# Side-chain substitutions in a minibinder against ribosomal protein uS8

A tyrosine in a loop is the only aromatic residue at this site on small ribosomal subunit protein uS8 from Psychrobacter arcticus. Beside it, strands rich in valine and threonine offer a surface for nonpolar packing, with two glutamates along one edge.

Target sequence: MSMQDTVGDMLTRIRNAQMANKVSVAMPSSKLRKSIADLLVNEGYVASAVVTEENNNKATLTIVLKYFEGKAVIETIQRFSRPGLRQHRGKDAIPTVKQGMGVAIVSTSQGIMSDRAARAAGIGGEIVAFVA

Starting minibinder, 84 residues: PDSPPDAKKNKKKIKAANKRFEAALKRIKELGFDTSQFDELYKTYMKAIRKAEREGNYKKAAKSMQSLADAYEQDLEHRIEFAQ

Modelled complex:
């Protein structure tokens, strides 16, 4: 995964860390990565996310992963839209994931939000990823 | 920063979460489980907790301390299930 797809890299790091039963995963921080991580925390898919400043003014995002009965809470996490194939949906076309048991991560003019939040706000956006 | 009543409430939450964390860590060590993978996580979260406390943001400090305790308890629980 190239560093130019920073969302794809983030999701891959989370997936790989969960497959290895790791307690946490760390990556370079960005506004976008922090927003996605906060959404995952709020939706109950990961336990927490913190940003710490490094000595050279670079920031690290650390995500504590969540497991239930020995299995990762995130069963699937898939990049939907990518740099070469952006996927926009209007407010009435935002997909539902696993009949509402999952979440679509939507990038809107008001920021990163869930499919439910985007529909409630009456706005569409780019469908970034699915999580279930 | 927290209001005075919120600060009092959240300081109690920090103390409670720290007790949970200490109990989980003690139990992990008593059972002989390796704790080395937690060293960096501990440093990271304690840095964030201490910063939040210095800023008077006890709500954030409490949430971070609770998350640290959750991570240790989750690991303890997972290891016990795997060992059985």
């Amino acid at each position: 995964m190239s560093m130019q797809d920073t969302v794809g890299d983030m999701l891959t790091r989370i997936r790989n860390a969960q497959m290895a039963n790791k307690v946490s995963v760390a990556m370079p921080s960005s506004k976008l990565r922090k927003s996605i991580a906060d959404l995952l925390v709020n939706e109950g898919y990961v336990a927490s996310a913190v940003v710490t400043e490094e000595n050279n003014n670079k920031a690290t995002l650390t995500i504590v992963l969540k497991y239930f009965e020995g299995k990762a809470v995130i069963e699937t996490i898939q990049r939907f839209s990518r740099p070469g194939l952006r996927q926009h949906r209007g407010k009435d076309a935002i997909p539902t994931v696993k009949q509402g048991m999952g979440v679509a991560i939507v990038s809107t003019s008001q920021g990163i939000m869930s499919d439910r939040a985007a529909r409630a706000a009456g706005i569409g956006g780019e469908i970034v990823a699915f999580v279930a | 920063p927290d209001s005075p009543p919120d600060a009092k409430k959240n300081k109690k939450k920090i103390k409670a979460a720290n007790k949970r964390f200490e109990a989980a860590l003690k139990r992990i060590k008593e059972l002989g489980f390796d704790t080395s993978q937690f060293d960096e996580l501990y440093k990271t979260y304690m840095k964030a907790i201490r910063k939040a406390e210095r800023e008077g943001n006890y709500k954030k400090a409490a949430k971070s301390m609770q998350s640290l305790a959750d991570a240790y308890e989750q690991d303890l629980e997972h290891r016990i299930e795997f060992a059985q």

Nothing here was measured: the structures were computed, and each verdict on binding came from a prediction of interface quality.

The starting binder engaged the target with two helices. From helix 2, F38 rested on target V23, L41 on target V64, and Y45 on target S48, V50 and V64, while K47 reached the backbone of target E53. From helix 3, Q74 met the loop carrying the target's tyrosine, Y67. Each variant was made from, and compared with, the best design so far, called the template. All substitutions were in the binder.

Variant 1. L41H was predicted to bind worse. The leucine in helix 2 had lain against target V64, and with histidine the binder could not be placed with confidence. A polar ring was probably a poor partner for the methyl groups of a valine.

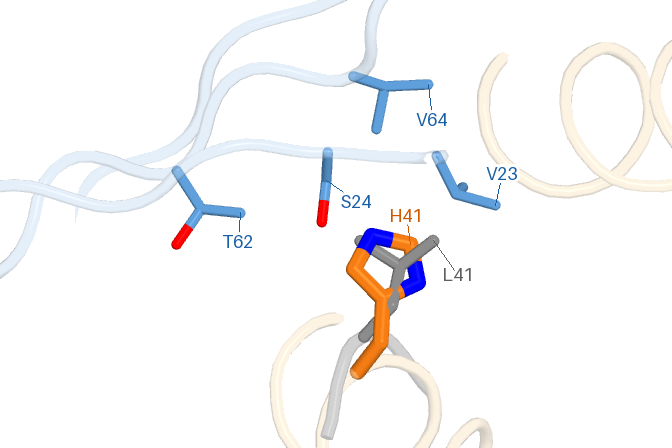
L41H laid onto the template's pose near target V23, S24, T62 and V64, with the old side chain gray, the new one orange and target residues blue. Only one of the repeated predictions is pictured each time, with dashes for its possible hydrogen bonds; only those that persist from model to model count as bonds in the text.

Variant 2. With L41F, computed binding went down. Phenylalanine kept the position facing target V64 nonpolar, yet no reliable complex emerged. This suggested that hydrophobicity alone was not enough, and that leucine's size or shape also mattered.

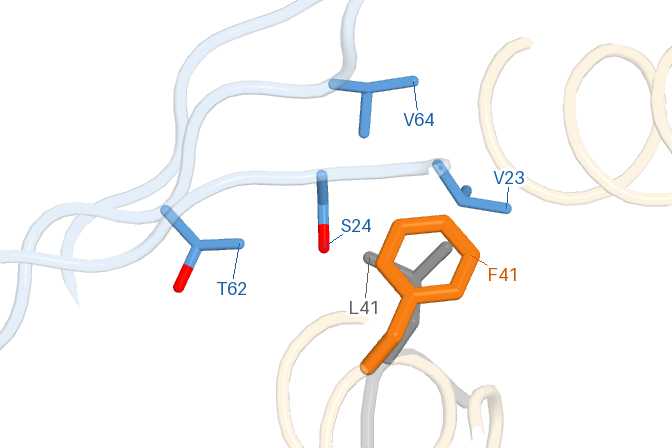
L41F beside target V23, S24, T62 and V64.

Variant 3. Predicted affinity decreased with A71L in helix 3. Alanine had only grazed target V23 and V64, and the leucine variant had no dependable pose. Light contact need not mean spare room, and the larger side chain may have crowded the interface.

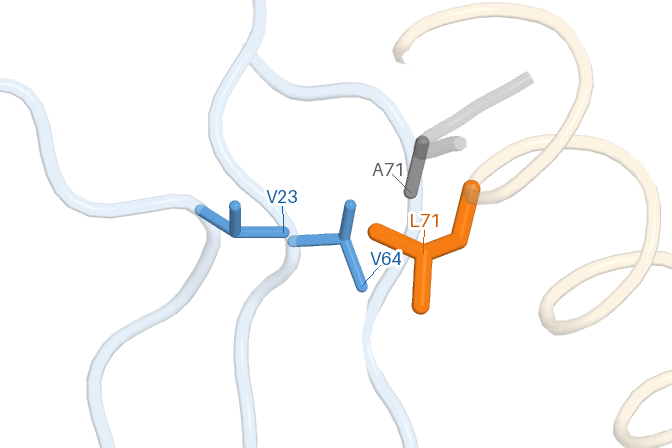
A71L with target V23 and V64.

Variant 4. F38Y and Y45R together made the design less likely to bind, by the model. In helix 2, F38 had covered target V23, while Y45 had hydrogen-bonded to target S48 and lain across V50 and V64. Both substitutions added polarity opposite valines, a plausible cost, but the binding mode was uncertain and neither could be blamed individually.

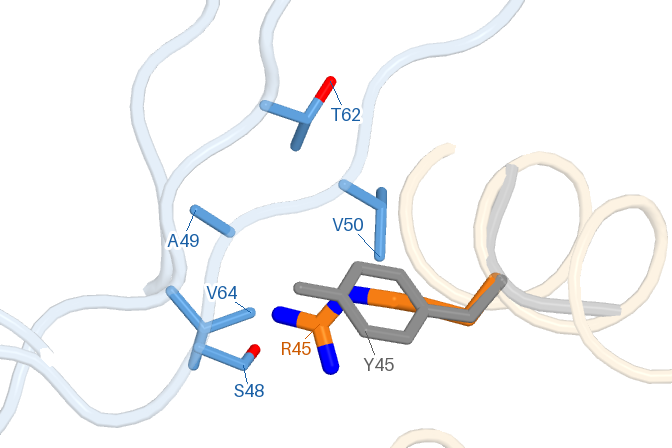
Y45R superimposed on the template's pose, with target S48, V50, T62 and V64.

Variant 5. A71Y lowered computed binding. Tyrosine replaced the lone methyl group near target V23 and V64, and the model again found no convincing arrangement. With both an aliphatic and an aromatic replacement faring worse, this position appeared to need a small residue.

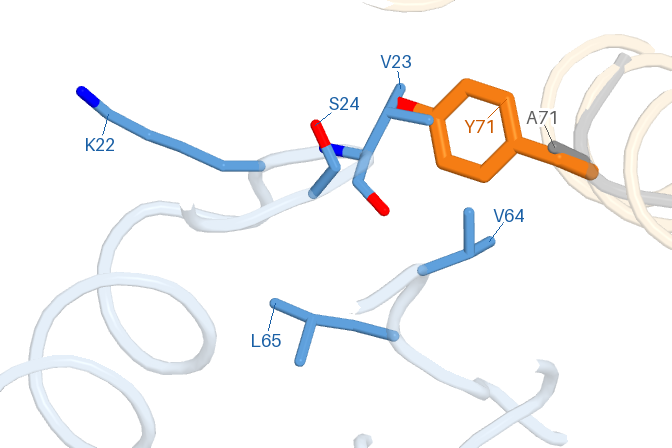
A71Y overlaid on the template's pose, near target K22, V23, V64 and L65.

Variant 6. Y45F left predicted affinity about the same. Removing the hydroxyl removed the hydrogen bond to target S48, and the ring now touched target V50 and T62. Elsewhere, binder K47 traded its bond to the backbone of target E53 for a salt bridge with E54, binder A71 closed on target V64, and binder Q74 lost its packing against target Y67. The hydroxyl seemed dispensable, but the template kept tyrosine.

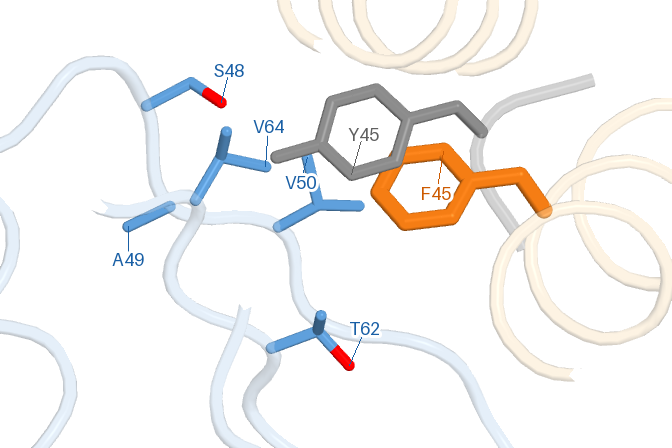
Y45F among target S48, V50, T62 and V64.

Variant 7. The L41V design was predicted to bind worse. Its position on the target was unresolved, but the shorter valine may have failed to reach target V64, and valine is also less comfortable in a helix. Leucine had now outperformed a polar, a larger and a smaller replacement.

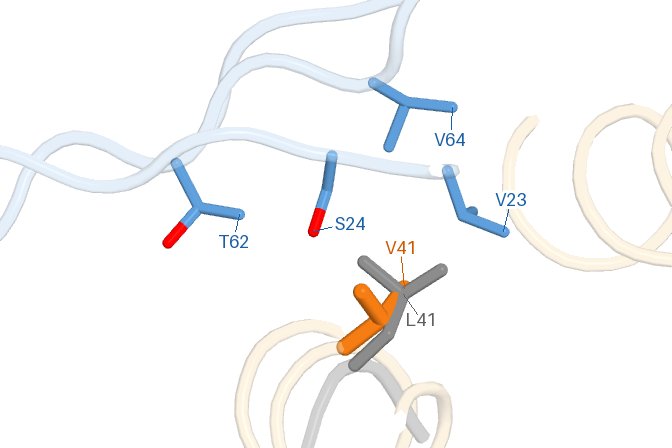
L41V near target V23, S24, T62 and V64.

Variant 8. Computed binding fell with T44Y in helix 2. Threonine had brushed target V50, T52 and T62, whereas the tyrosine variant gave no trustworthy pose. A large ring here may have held the helix away from the target's strands.

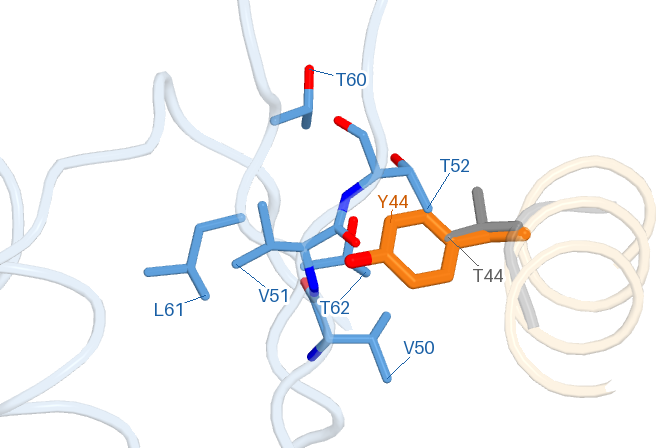
T44Y placed on the template's pose, facing target V50, T52, T60 and T62.

Variant 9. Y45A decreased predicted affinity. Alanine lacked both the hydroxyl that had bonded to target S48 and the ring that had covered V50 and V64, and the complex could not be modelled reliably. Since phenylalanine had been tolerated, the ring was probably the important loss.

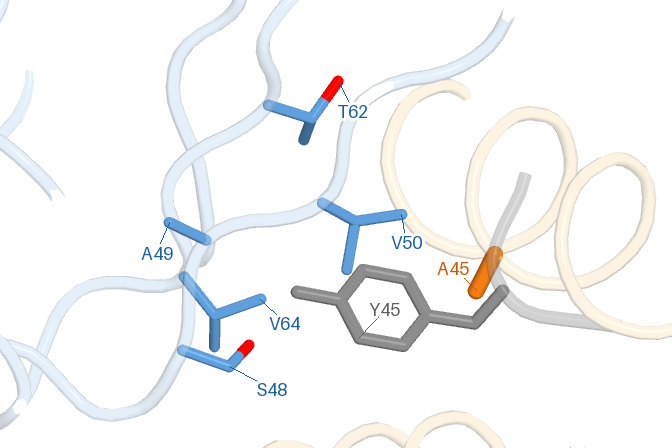
Y45A opposite target S48, V50, T62 and V64.

Variant 10. With Q37R, computed binding was essentially unchanged. Glutamine in helix 2 had made only glancing contact with target V23, whereas arginine leaned on it and hydrogen-bonded to the backbone of target N21. Binder Y45 meanwhile lost its packing against target S48. The added contacts brought no clear benefit, and the substitution was not kept.

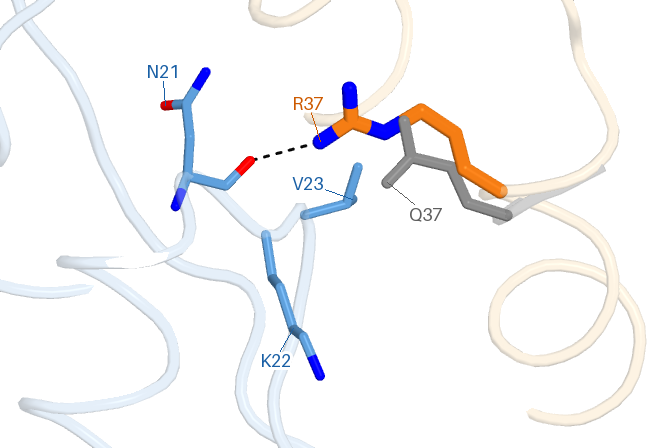
Q37R alongside target N21, K22 and V23.

Variant 11. E81Y was predicted to bind better. Near the end of helix 3, glutamate had scarcely reached target E69 and G70, but tyrosine lay against both and hydrogen-bonded to the E69 backbone. Binder H78 and F82 also settled onto target Y67 and G70, respectively, although binder Y45 lost its packing on target S48. The ring probably suited the exposed backbone around the glycine, and removing a negative charge near E69 may have helped. This variant became the template.

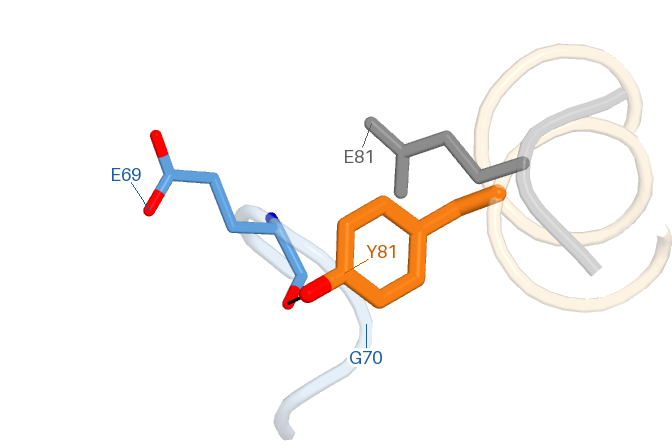
E81Y with target E69 and G70.

Variant 12. K47M left the design about as likely to bind, by the model. Lysine's hydrogen bond from helix 2 to the backbone of target E53 gave way to methionine packing against target T52. The two interactions may have been of similar worth, and lysine stayed.

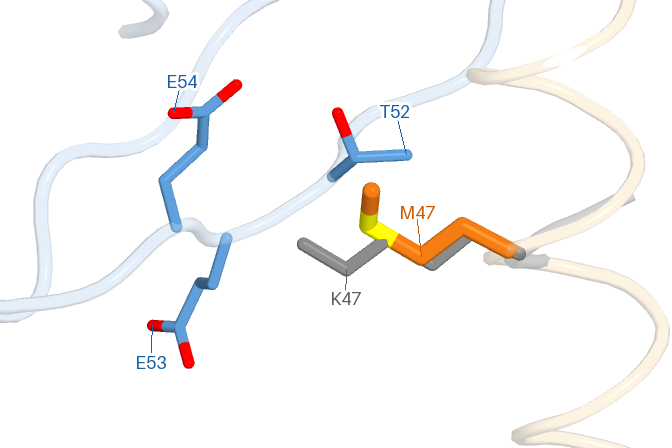
K47M beside target T52, E53 and E54.

Variant 13. Predicted affinity decreased with Q74S. From helix 3, glutamine had hydrogen-bonded to the backbone of target L65 and Y67 and rested against K66 and Y67. Serine made no lasting contact. Although polar, it was presumably too short to stand in for an amide that can both donate and accept hydrogen bonds.

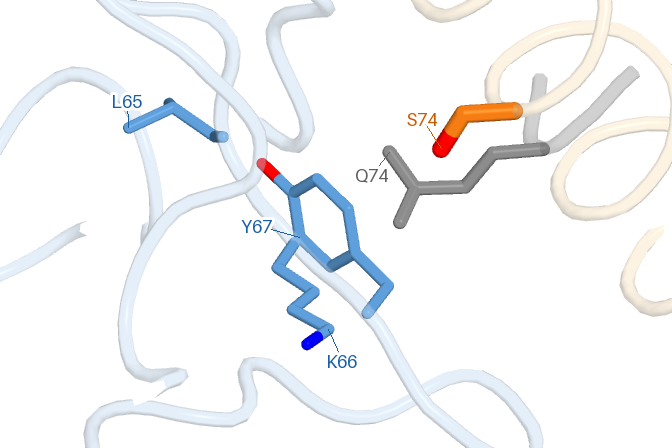
Q74S facing target L65, K66 and Y67.

Variant 14. E22K made no appreciable difference to computed binding. Neither glutamate nor lysine at this helix 1 position held any consistent contact with the target, which probably explained why even a charge reversal mattered so little. It was not carried forward.

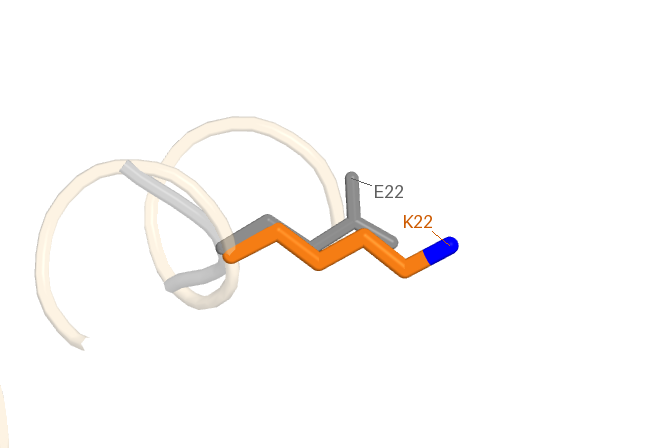
E22K, with no target residue near enough to be drawn.

Variant 15. With F82L, predicted affinity increased greatly. Phenylalanine at the end of helix 3 had pressed on target G70, while leucine only skimmed target N21 and G70. New contacts appeared elsewhere: binder L41 with target V23, binder T44 with target T62, and a hydrogen bond from binder R79 to the backbone of target N21. Leucine's own contacts did not explain the gain, though its smaller size may have let both helices seat better. The template now carried E81Y and F82L.

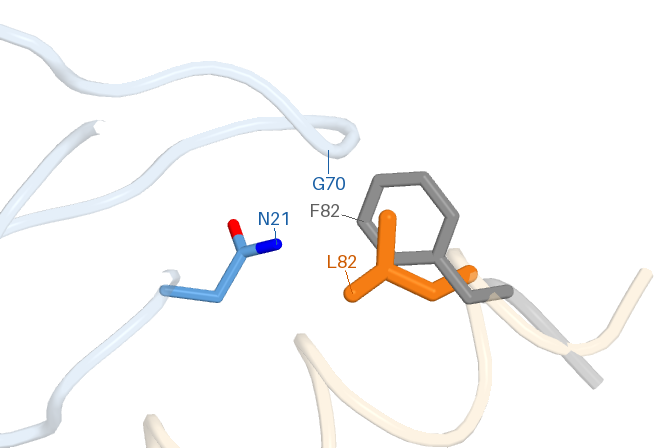
F82L near target N21 and G70.

Variant 16. Y45V sent computed binding sharply down. Valine kept none of tyrosine's contacts with target S48, V50 and V64. The binder also lost the packing of L41 on target V23 and of T44 on target T62, along with the bond from K47 to target E53. New contacts from binder S67 to target S48 and binder D75 to target V23 did not compensate. Like alanine, valine seemed too small to span the strands.

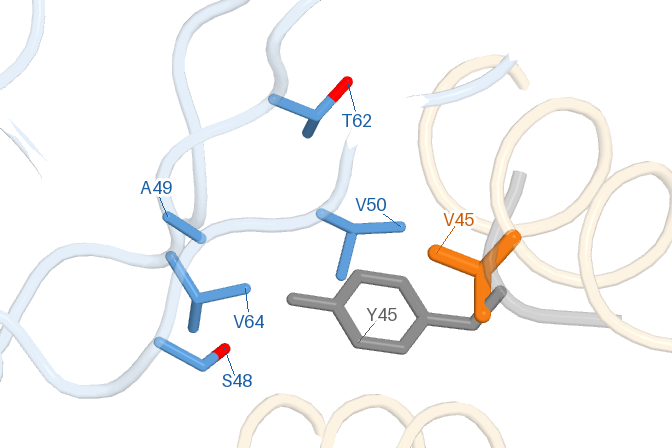
Y45V with target S48, V50, T62 and V64.

Variant 17. The pair F38L and S64L was more likely to bind, by the model. In helix 2, L38 maintained the contact with target V23. In helix 3, binder L64 reached target V50, where serine had had no regular partner. Binder L41 lost its contact with target V23, binder A71 its packing on target V64, and binder R79 its bond to target N21. Extra nonpolar cover for V50 was a plausible benefit, but neither substitution was tested alone. Both joined the template.

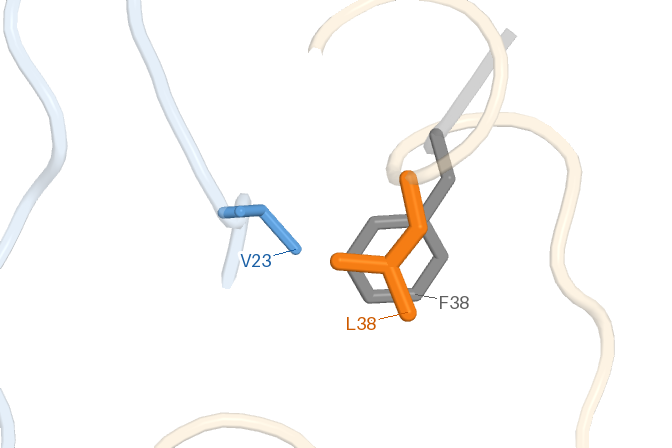
F38L against target V23.

Variant 18. Y45F, tried on this newer template, held predicted affinity about level. Phenylalanine preserved the packing against target V50 and V64 and gave up only the hydrogen bond to S48. This again pointed to the ring as the useful part of the side chain, and the template was unchanged.

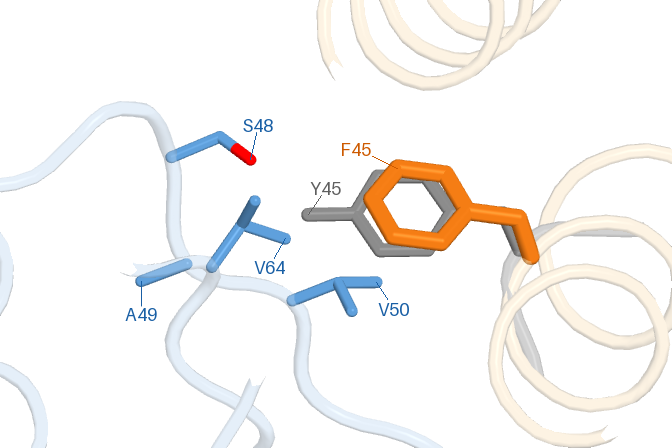
Y45F next to target S48, A49, V50 and V64.

Variant 19. K47R with A48G was predicted to bind far worse. In this template, binder K47 formed a salt bridge with target E54, which arginine preserved. Alanine had lightly touched target V50 and T52, and glycine grazed only T52. Binder T44 lost target T62, while binder K51 gained a salt bridge with target E53 and binder A71 met target V64. These shifts hardly explained so large a drop. Glycine may have destabilized helix 2, but its effect was not separated from arginine's.

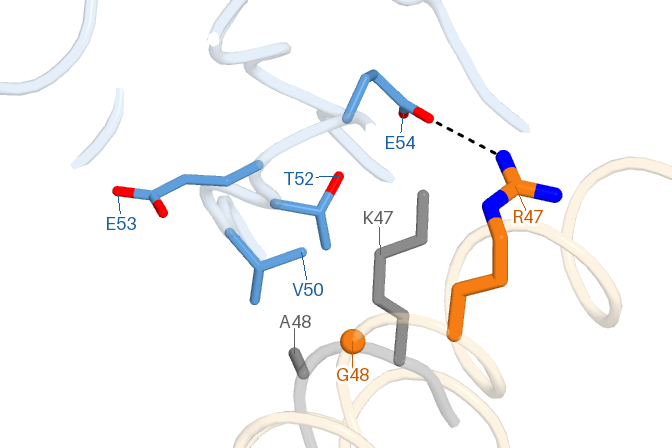
K47R and A48G with target V50, T52, E53 and E54.

The best design was variant 17, which carried F38L, S64L, E81Y and F82L. It had a confidently modelled interface and was predicted to bind far better than the starting minibinder.

Final sequence: PDSPPDAKKNKKKIKAANKRFEAALKRIKELGFDTSQLDELYKTYMKAIRKAEREGNYKKAAKLMQSLADAYEQDLEHRIYLAQ

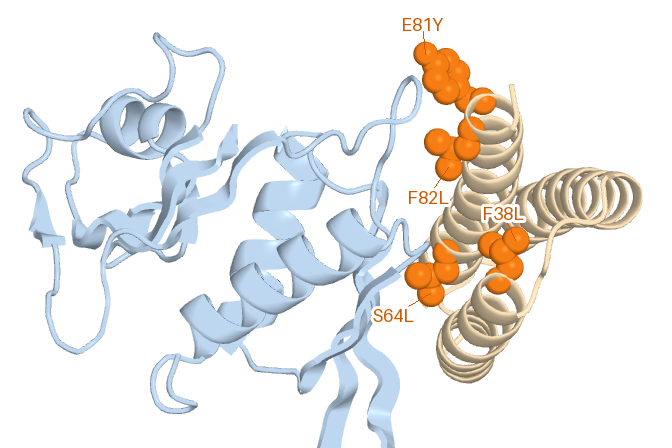
The final complex, with the target pale blue, the binder pale orange and the side chains that differ from the start as orange spheres.

Over the target's valines, the predictions favored nonpolar side chains of well-matched size: leucine at binder position 41 against target V64, and an aromatic ring, tyrosine or phenylalanine, at binder position 45 across target V50 and V64. Leucines at binder positions 38 and 64, facing target V23 and V50, were favored as a pair. Along the target's Y67 loop, the model preferred a binder with glutamine at 74 to hydrogen-bond to the backbone, tyrosine at 81 to lie on target E69 and G70, and leucine over phenylalanine at 82.

Binder positions 22, 37 and 47 each tolerated the single substitution tried there. The predictions argued against bulky residues at binder positions 44 and 71, short ones at 45 and 74, histidine, phenylalanine or valine at 41, and the combinations of F38Y with Y45R and K47R with A48G.